An arginine near the end of the target's chain, right beside a histidine, stands out in a site rich in positive charge. The target is an aminodeoxyfutalosine deaminase/imidazolonepropionase-like composite domain-containing protein, possibly just one domain of it, and its partner is a 63-residue minibinder.

Target sequence: MLTIHAAEEVRRTWDDPEPIKDGAVVVDGAVVRAVGAADAVRQRFPDARVRQWPGVLGPGRVHEGPLPQAPSPRERIHEVLKSGATAVLDQHAGTPELRAAAARNHLVVLPRPHTPAIVELGRADLVAFDDSGACVATVCAGRLVHRRR

Starting binder: QLTPEEREAIREAIRRLDEVFDAALDALHATGDPRLAEALEEFMYQIEARMDALSRILREDNQ

Here is the predicted structure of the unmutated complex.
């Protein structure tokens, strides 16, 4: 299914010197199909589902530290997603229960950190932050895995 | 070929399935009960599969 994720600003990387005002990211299944101005993207993909987010849309973050404490592995993974991360490190997610919870959410388990980026034909890992800096949406491999009401 | 009415009915079904998916996601994050969480995760996968199937019908009809 094609989904257009739109926001007031789109950054391909978090240090992007030229963010896209009123931008959008087109997701086809688990993959980034296109990135551009929202009006141009909507004209190019008129039948796509549209999700509008407040604030800034950018690449999902890498959670580099220990996982937050919570009553269960599932809830620990949810705290990571709630923070806007779409990846964790191997050294912090070593138990079968944590791996299973990560897998159910398409959360990537990495051997090392990497610089997050939105890249065409790349995995669709996205996060939206509102003006207060709160994470309002997290997308892992094209799937909405966290939203704030 | 689908009629305009049939196409709109499918778009409306997808919109409603999106709303149900979002409600299930909210419930999943609110629960501490592992049985309810597992049921909601399975339900969410099924909703996605149905939206994908309907979206494929719309895409193929445009060809």
């Amino acid at each position: 299914m094609l989904t257009i994720h739109a926001a007031e600003e789109v950054r391909r990387t978090w240090d992007d010197p030229e963010p896209i005002k009123d931008g959008a990211v087109v997701v086809d299944g688990a993959v980034v199909r296109a990135v551009g101005a929202a009006d141009a993207v909507r004209q190019r993909f008129p039948d796509a589902r549209v999700r509008q987010w407040p604030g800034v849309l950018g690449p999902g973050r890498v959670h580099e530290g220990p996982l937050p404490q919570a009553p269960s592995p599932r809830e620990r993974i949810h705290e990571v997603l709630k923070s806007g991360a779409t990846a964790v490190l191997d050294q912090h997610a070593g138990t079968p229960e944590l791996r299973a919870a990560a897998a159910r959410n398409h959360l990537v388990v990495l051997p090392r950190p990497h610089t997050p980026a939105i890249v065409e034909l790349g995995r669709a890992d996205l996060v939206a932050f509102d003006d207060s800096g709160a994470c309002v949406a997290t997308v892992c491999a094209g799937r909405l895995v966290h939203r704030r009401r | 070929q689908l009629t305009p009415e049939e196409r709109e009915a499918i778009r409306e079904a997808i919109r409603r399935l999106d709303e149900v998916f979002d409600a299930a996601l909210d419930a999943l994050h609110a629960t501490g009960d592992p049985r309810l969480a597992e049921a909601l995760e399975e339900f969410m996968y099924q909703i996605e599969a149905r939206m994908d199937a309907l979206s494929r019908i719309l895409r193929e009809d445009n060809q």

That arginine, target Arg147, forms salt bridges with Asp22 and Asp26 on the binder's first helix, while binder Leu25 rests on the target strand from Leu144 to His146. The second helix reaches target Met1, Arg74, Arg104 and Arg143. Every structure and effect on binding described here comes from computation, not experiment.

The first mutant is Asp18Leu/Leu25Met. Binder Asp18 pairs with target Arg49 and Arg51, and Leu25 lies against target Leu144, Val145 and His146. The predicted effect on binding is negative, so the starting design stays. Leu18 touches target Met1 and Arg49 but cannot form salt bridges, while Met25 keeps the strand contacts and adds target Arg147. The lost charge pairing plausibly outweighs the added packing.

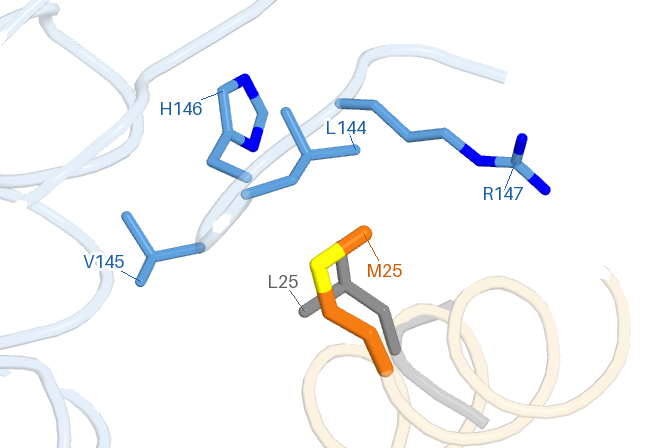
Leu25Met beside target Leu144 to Arg147, with the old side chain in gray, the new one in orange and target residues in blue. Only one of the repeated predictions is pictured each time, with dashes for its possible hydrogen bonds; the text goes by what most predictions agree on, which may be fewer bonds.

Leu28Lys/His29Arg changes the end of the first helix. The backbone of Leu28 hydrogen-bonds to target Arg74, and His29 bonds to target His78 and the Val145 backbone. Scoring this pair suggests much poorer binding. Lys28 only grazes target His78 and Asn105, and Arg29 trades the histidine's contacts for a bond to the target's Arg147 backbone. Extra positive charge probably suits this basic patch badly.

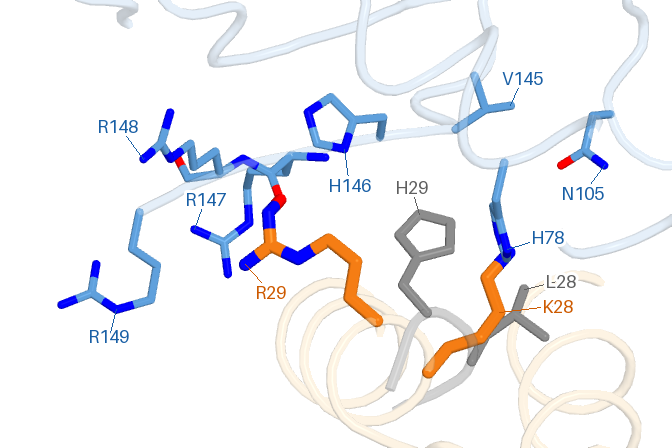
Leu28Lys and His29Arg with target His78, Asn105 and Val145 to Arg149.

His29Glu/Glu48Gln replaces the same histidine along with Glu48, which pairs with target Arg143 from the second helix. It would seem that these edits leave predicted affinity lower. Glu29 bonds to target His146 but not His78, Gln48 loses the salt bridge, and binder Leu25 slips off target Val145 and His146. Neutralizing position 48 may remove an anchor, though the edits are not tested separately.

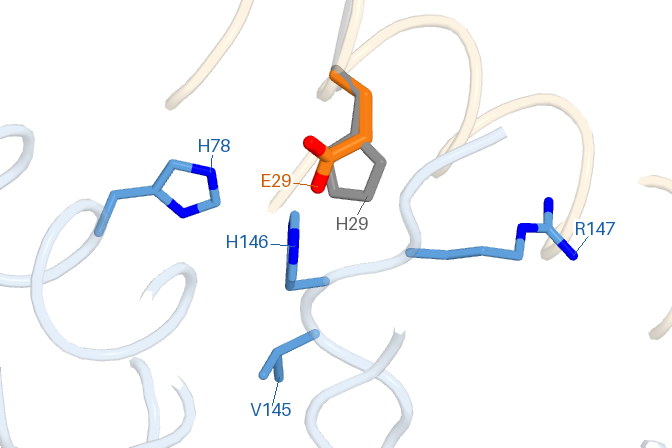
His29Glu near target His78 and Val145 to Arg147, with the old binder laid onto the new pose.

Leu28Tyr/His29Glu combines that glutamate with an edit next door, where Leu28 holds target Arg74 only through its backbone. The modelled complex is likely tighter than with the starting binder, making this the best design so far. Tyr28 lies against target Arg74 and His78, while Glu29 hydrogen-bonds to target His78, His146 and the Arg147 backbone. An aromatic ring offers a broad face to flat arginine and histidine side chains. Since Glu29 also appears in the previous mutant, its value seems to depend on the edits that accompany it.

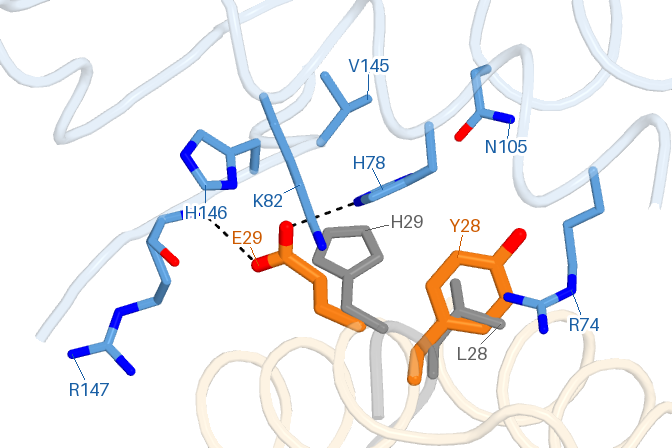
Leu28Tyr and His29Glu among target Arg74, His78, His146 and Arg147.

Onto this design comes Arg11Lys/Tyr45Gly/Met51Ala/Arg59Gln. Binder Arg11 and Arg59 pair with target Asp47 and Asp28 respectively, Met51 touches target Met1, and Tyr45 skims target Arg143. With these edits, the binder likely ranks above the best design so far in predicted binding, and all four are kept. Lys11 retains the salt bridge and also packs against Asp47, while the other three positions make little or no contact. Binder Tyr28 gains a backbone bond to target Arg74, but the contacts do not clearly explain the gain.

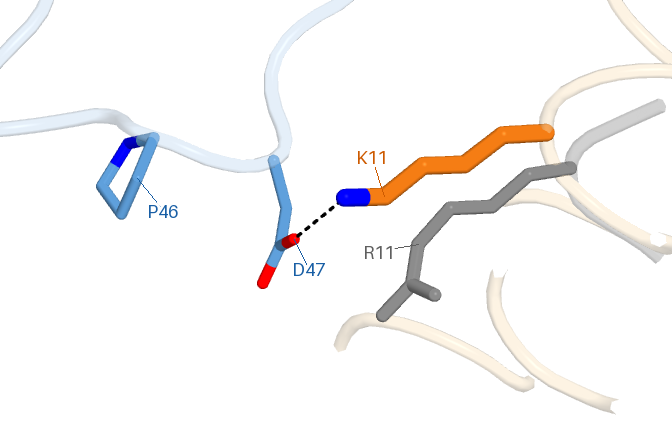
Arg11Lys beside target Pro46 and Asp47.

Leu25Phe/Glu41Asp/Met44Ile alters the leucine on the target strand, the glutamate paired with target Arg104, and a methionine that just reaches target Arg143. The computed effect on binding is strongly negative. Phe25 touches the same residues as leucine, Asp41 switches its salt bridge to Arg143, and Ile44 remains marginal. Binder Glu29 also loses its bond to target His78. The bulkier ring or the shorter acid may shift the helices out of position.

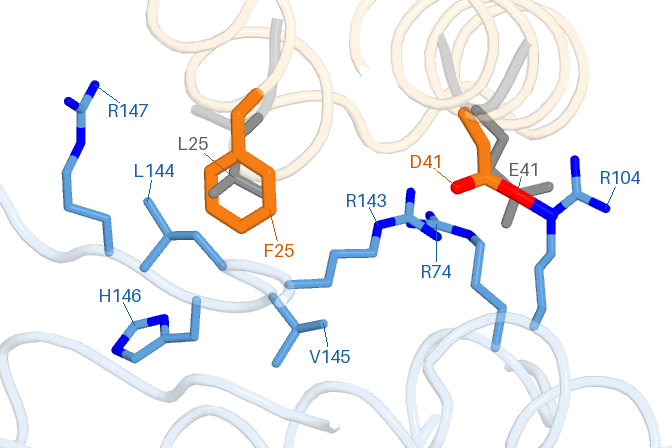
Leu25Phe and Glu41Asp with target Arg74, Arg104 and Arg143 to Arg147.

Next is Lys11Asn/Asp26Trp/Met44Tyr. Lys11 pairs with target Asp47 and Asp26 with target Arg147, while Met44 sits at the margin. Scoring the mutant suggests poorer binding. Asn11 and Tyr44 find no lasting contact. Trp26 lies against target Arg147 and Arg149 and bonds to the Arg147 backbone, but binder Leu25 and Glu29 lose some of their hold on the strand. The large ring apparently cannot repay the lost salt bridges.

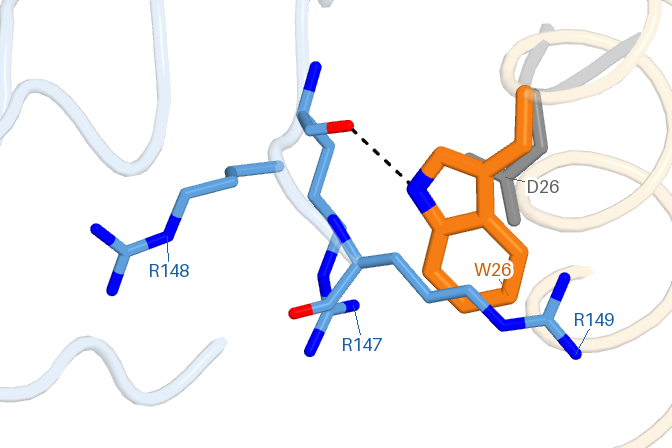
Asp26Trp beside target Arg147, Arg148 and Arg149.

In Asp18Gly/Glu19Asp/Asp52Asn, the outgoing Asp18 pairs with target Arg49, Glu19 has no stable partner, and Asp52 touches target Met1 and bonds to its backbone. These edits appear to leave predicted affinity higher, and all three are carried forward. Asp19 takes over the salt bridge to Arg49, and Asn52 keeps the backbone bond. Binder Ile14, Arg15 and Phe21 gain contacts with target Met1, Arg49 and Arg143 respectively. Removing the side chain at 18 may let the helix settle closer while its neighbor supplies the charge.

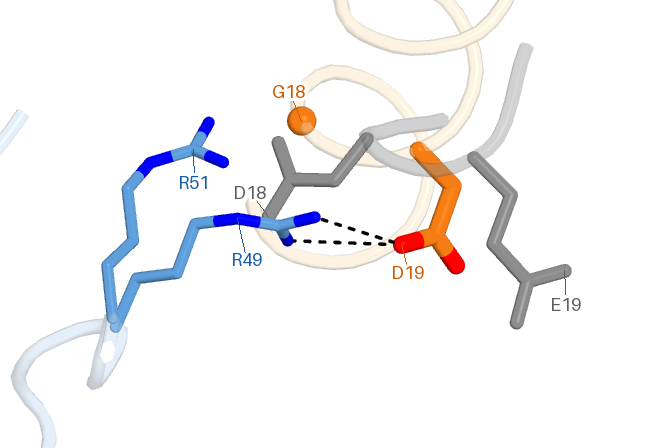
Asp18Gly and Glu19Asp facing target Arg49 and Arg51.

Glu29Ser/Asn52Asp shortens the residue that links target His78, His146 and the Arg147 backbone, and restores the acid beside target Met1. The modelled complex is likely looser than with the best design so far. Asp52 keeps its backbone bond, but Ser29 merely touches His78, and binder Tyr28 comes away from that histidine. Serine is probably too short to span the glutamate's partners.

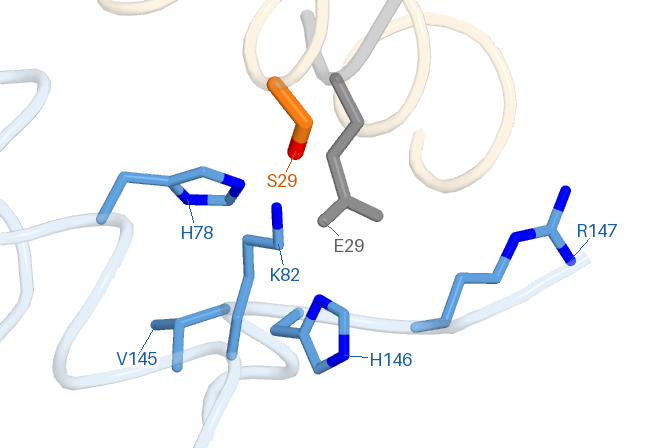
Glu29Ser with target His78, Lys82 and Val145 to Arg147.

Lys11Arg/Glu29Gln/Glu41Gln makes three conservative swaps. Lys11 pairs with target Asp47, Glu29 bonds to both target histidines, and Glu41 engages target Arg104 and Asn105. With these edits, the binder is expected to rank far below the best design so far. Arg11 keeps its salt bridge, but Gln29 loses the bond to His78 and Gln41 holds only Asn105. Amides preserve the shape of the acids without their charge, which is the likely cost on so basic a surface.

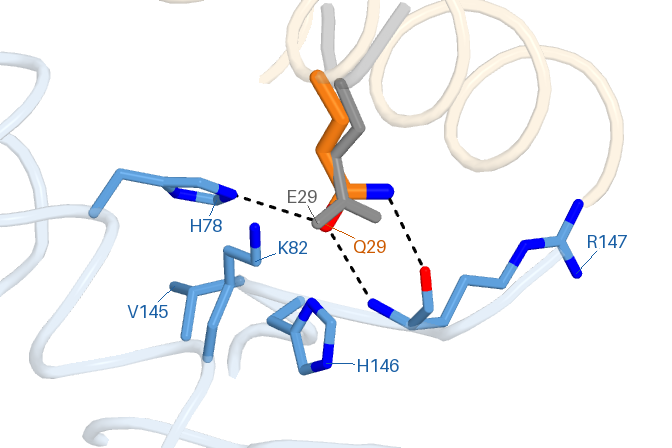
Glu29Gln near target His78, Lys82, His146 and Arg147.

Leu25Gln/Asn52Thr changes the leucine covering target Leu144 to His146 and the asparagine bonded to target Met1. The predicted effect on binding is sharply negative. Thr52 preserves the backbone bond. Gln25 bonds to the target's Val145 backbone but packs only against that residue, and binder Phe21 leaves target Leu144. A new hydrogen bond seems a poor exchange for nonpolar packing at the center of the interface.

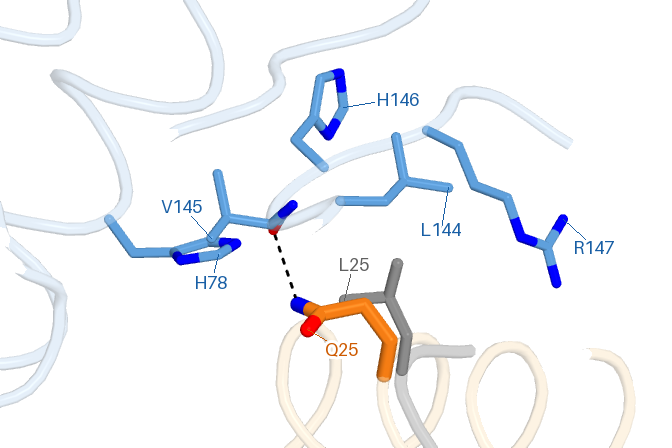
Leu25Gln with target His78 and Leu144 to Arg147.

Gly18Asp/Asp26Ser/Glu29Gln stays within the first helix. Gly18 hardly reaches target Arg49, Asp26 pairs with target Arg147, and Glu29 links the target histidines. Scoring these edits suggests far poorer binding. Asp18 regains Arg49, but binder Asp19 loses it, so the two acids seem to compete. Ser26 gives up its salt bridge, and Gln29 keeps only target His146. Removing two engaged acids probably accounts for much of the loss.

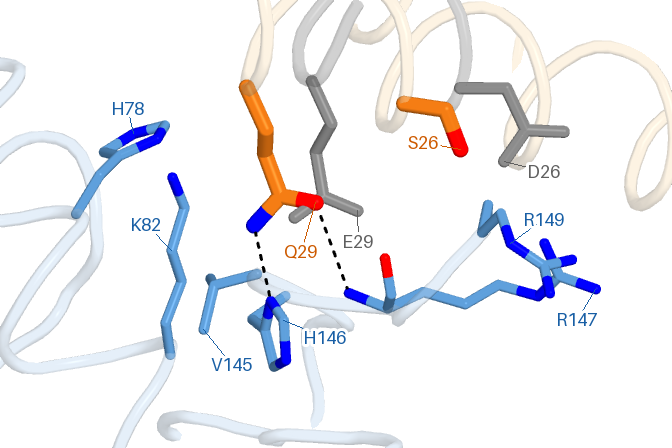
Asp26Ser and Glu29Gln with target His78, His146, Arg147 and Arg149.

Asp19Glu/Asn52Asp reverses two earlier edits, at the residues holding target Arg49 and the Met1 backbone. It would seem that this leaves computed affinity lower. Glu19 only brushes Arg49, and binder Arg15 loses its backbone bond to that arginine, while Asp52 still bonds to Met1. Gly18 alone therefore does not deliver the full earlier gain: Asp19, Asn52 or both contribute.

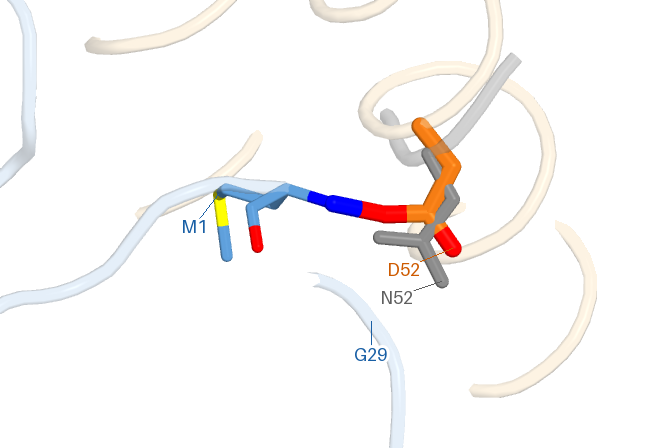
Asn52Asp beside target Met1 and Gly29.

Glu48Asp/Asn52Asp shortens the acid that lies along target Arg143 and again replaces the asparagine at target Met1. The resulting complex is predicted to be looser than with the best design so far. Asp48 keeps the salt bridge but loses the packing, and Asp52 stays bonded to Met1. Glutamate's extra reach may matter, although every mutant that restores Asp52 falls behind, so that edit may share the cost.

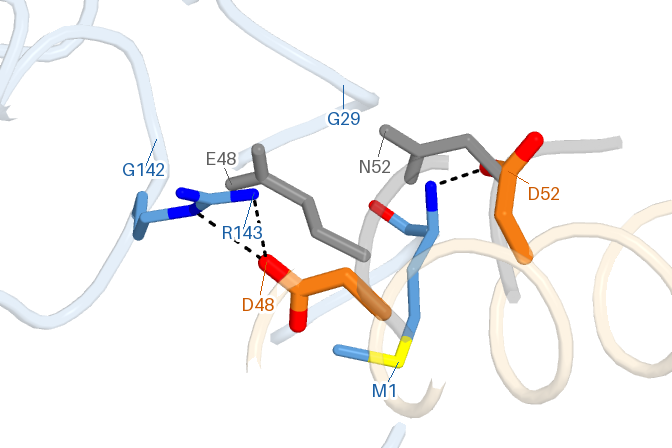
Glu48Asp and Asn52Asp with target Met1, Gly29, Gly142 and Arg143.

Asp19Gln/Asp22Trp replaces one acid paired with target Arg49 and another that reaches target Arg49, Arg51 and Arg147 together. With these edits, the binder likely ranks far below the best design so far in predicted binding. No reliable bound arrangement emerges, so new contacts cannot be described. Losing both charges and placing a bulky ring among the arginines plausibly disrupts the fit.

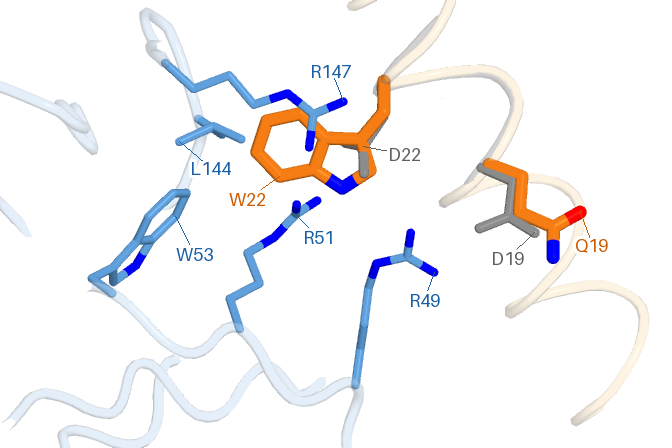
Asp19Gln and Asp22Trp laid onto the earlier design's pose, near target Arg49, Arg51, Trp53 and Arg147.

Ile14Met/Asp19Glu/Asp26Lys/Asn52Trp spans both helices. Ile14 and Asn52 contact target Met1, while Asp19 and Asp26 pair with target Arg49 and Arg147 respectively. The expected effect on binding is strongly negative, and the binder's placement is again too uncertain to read. Lys26 would face positive charges and Trp52 might crowd Met1, but neither explanation is isolated.

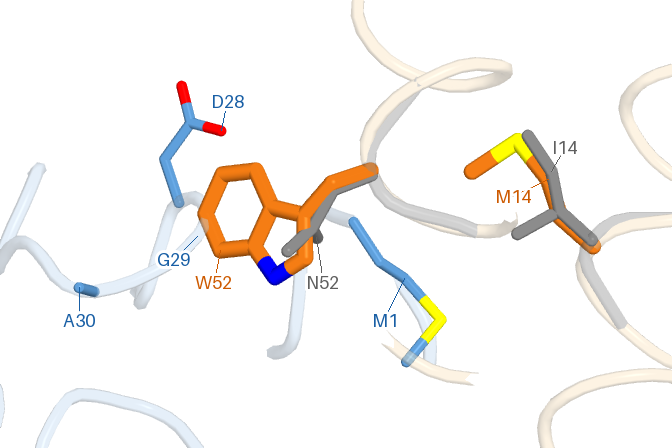
Ile14Met and Asn52Trp laid onto the earlier design's pose, near target Met1 and Asp28 to Ala30.

The best design overall combines Leu28Tyr/His29Glu, Arg11Lys/Tyr45Gly/Met51Ala/Arg59Gln and Asp18Gly/Glu19Asp/Asp52Asn. It is predicted to bind far better than the starting binder, and its interface is modelled with confidence.

Final binder: QLTPEEREAIKEAIRRLGDVFDAALDAYEATGDPRLAEALEEFMGQIEARANALSRILQEDNQ

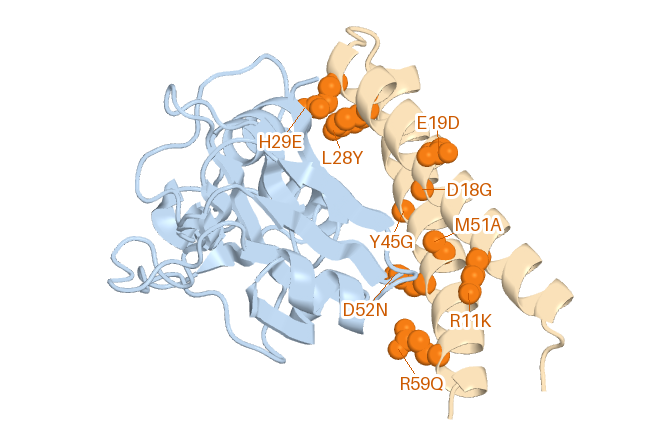
The whole final complex, with the target in pale blue, the binder in pale orange and side chains that differ from the start as orange spheres.

Against this target, the predictions favor a small nonpolar center surrounded by well-placed acids. Binder Phe21 and Leu25 cover the target strand from Arg143 to His146. Binder Asp19, Asp22 and Asp26 meet the cluster of target Arg49, Arg51 and Arg147, while the longer Glu41 and Glu48 reach target Arg104 and Arg143. At the end of the first helix, the favored pair is an aromatic Tyr28 against target Arg74 and His78, with Glu29 linking target His78 and His146. Toward the other end of the interface, the predictions favor a positive residue at binder position 11 for target Asp47, and Gly18 together with Asp19 and a neutral Asn52 on the target's Met1 backbone.

Because the edits come in groups, these preferences are inferences. The predictions disfavor mutants that neutralize or shorten the acids of the final interface, put positive charge at binder positions 26, 28 or 29, replace Leu25 with a longer, bulkier or polar side chain, or introduce tryptophan at 22, 26 or 52.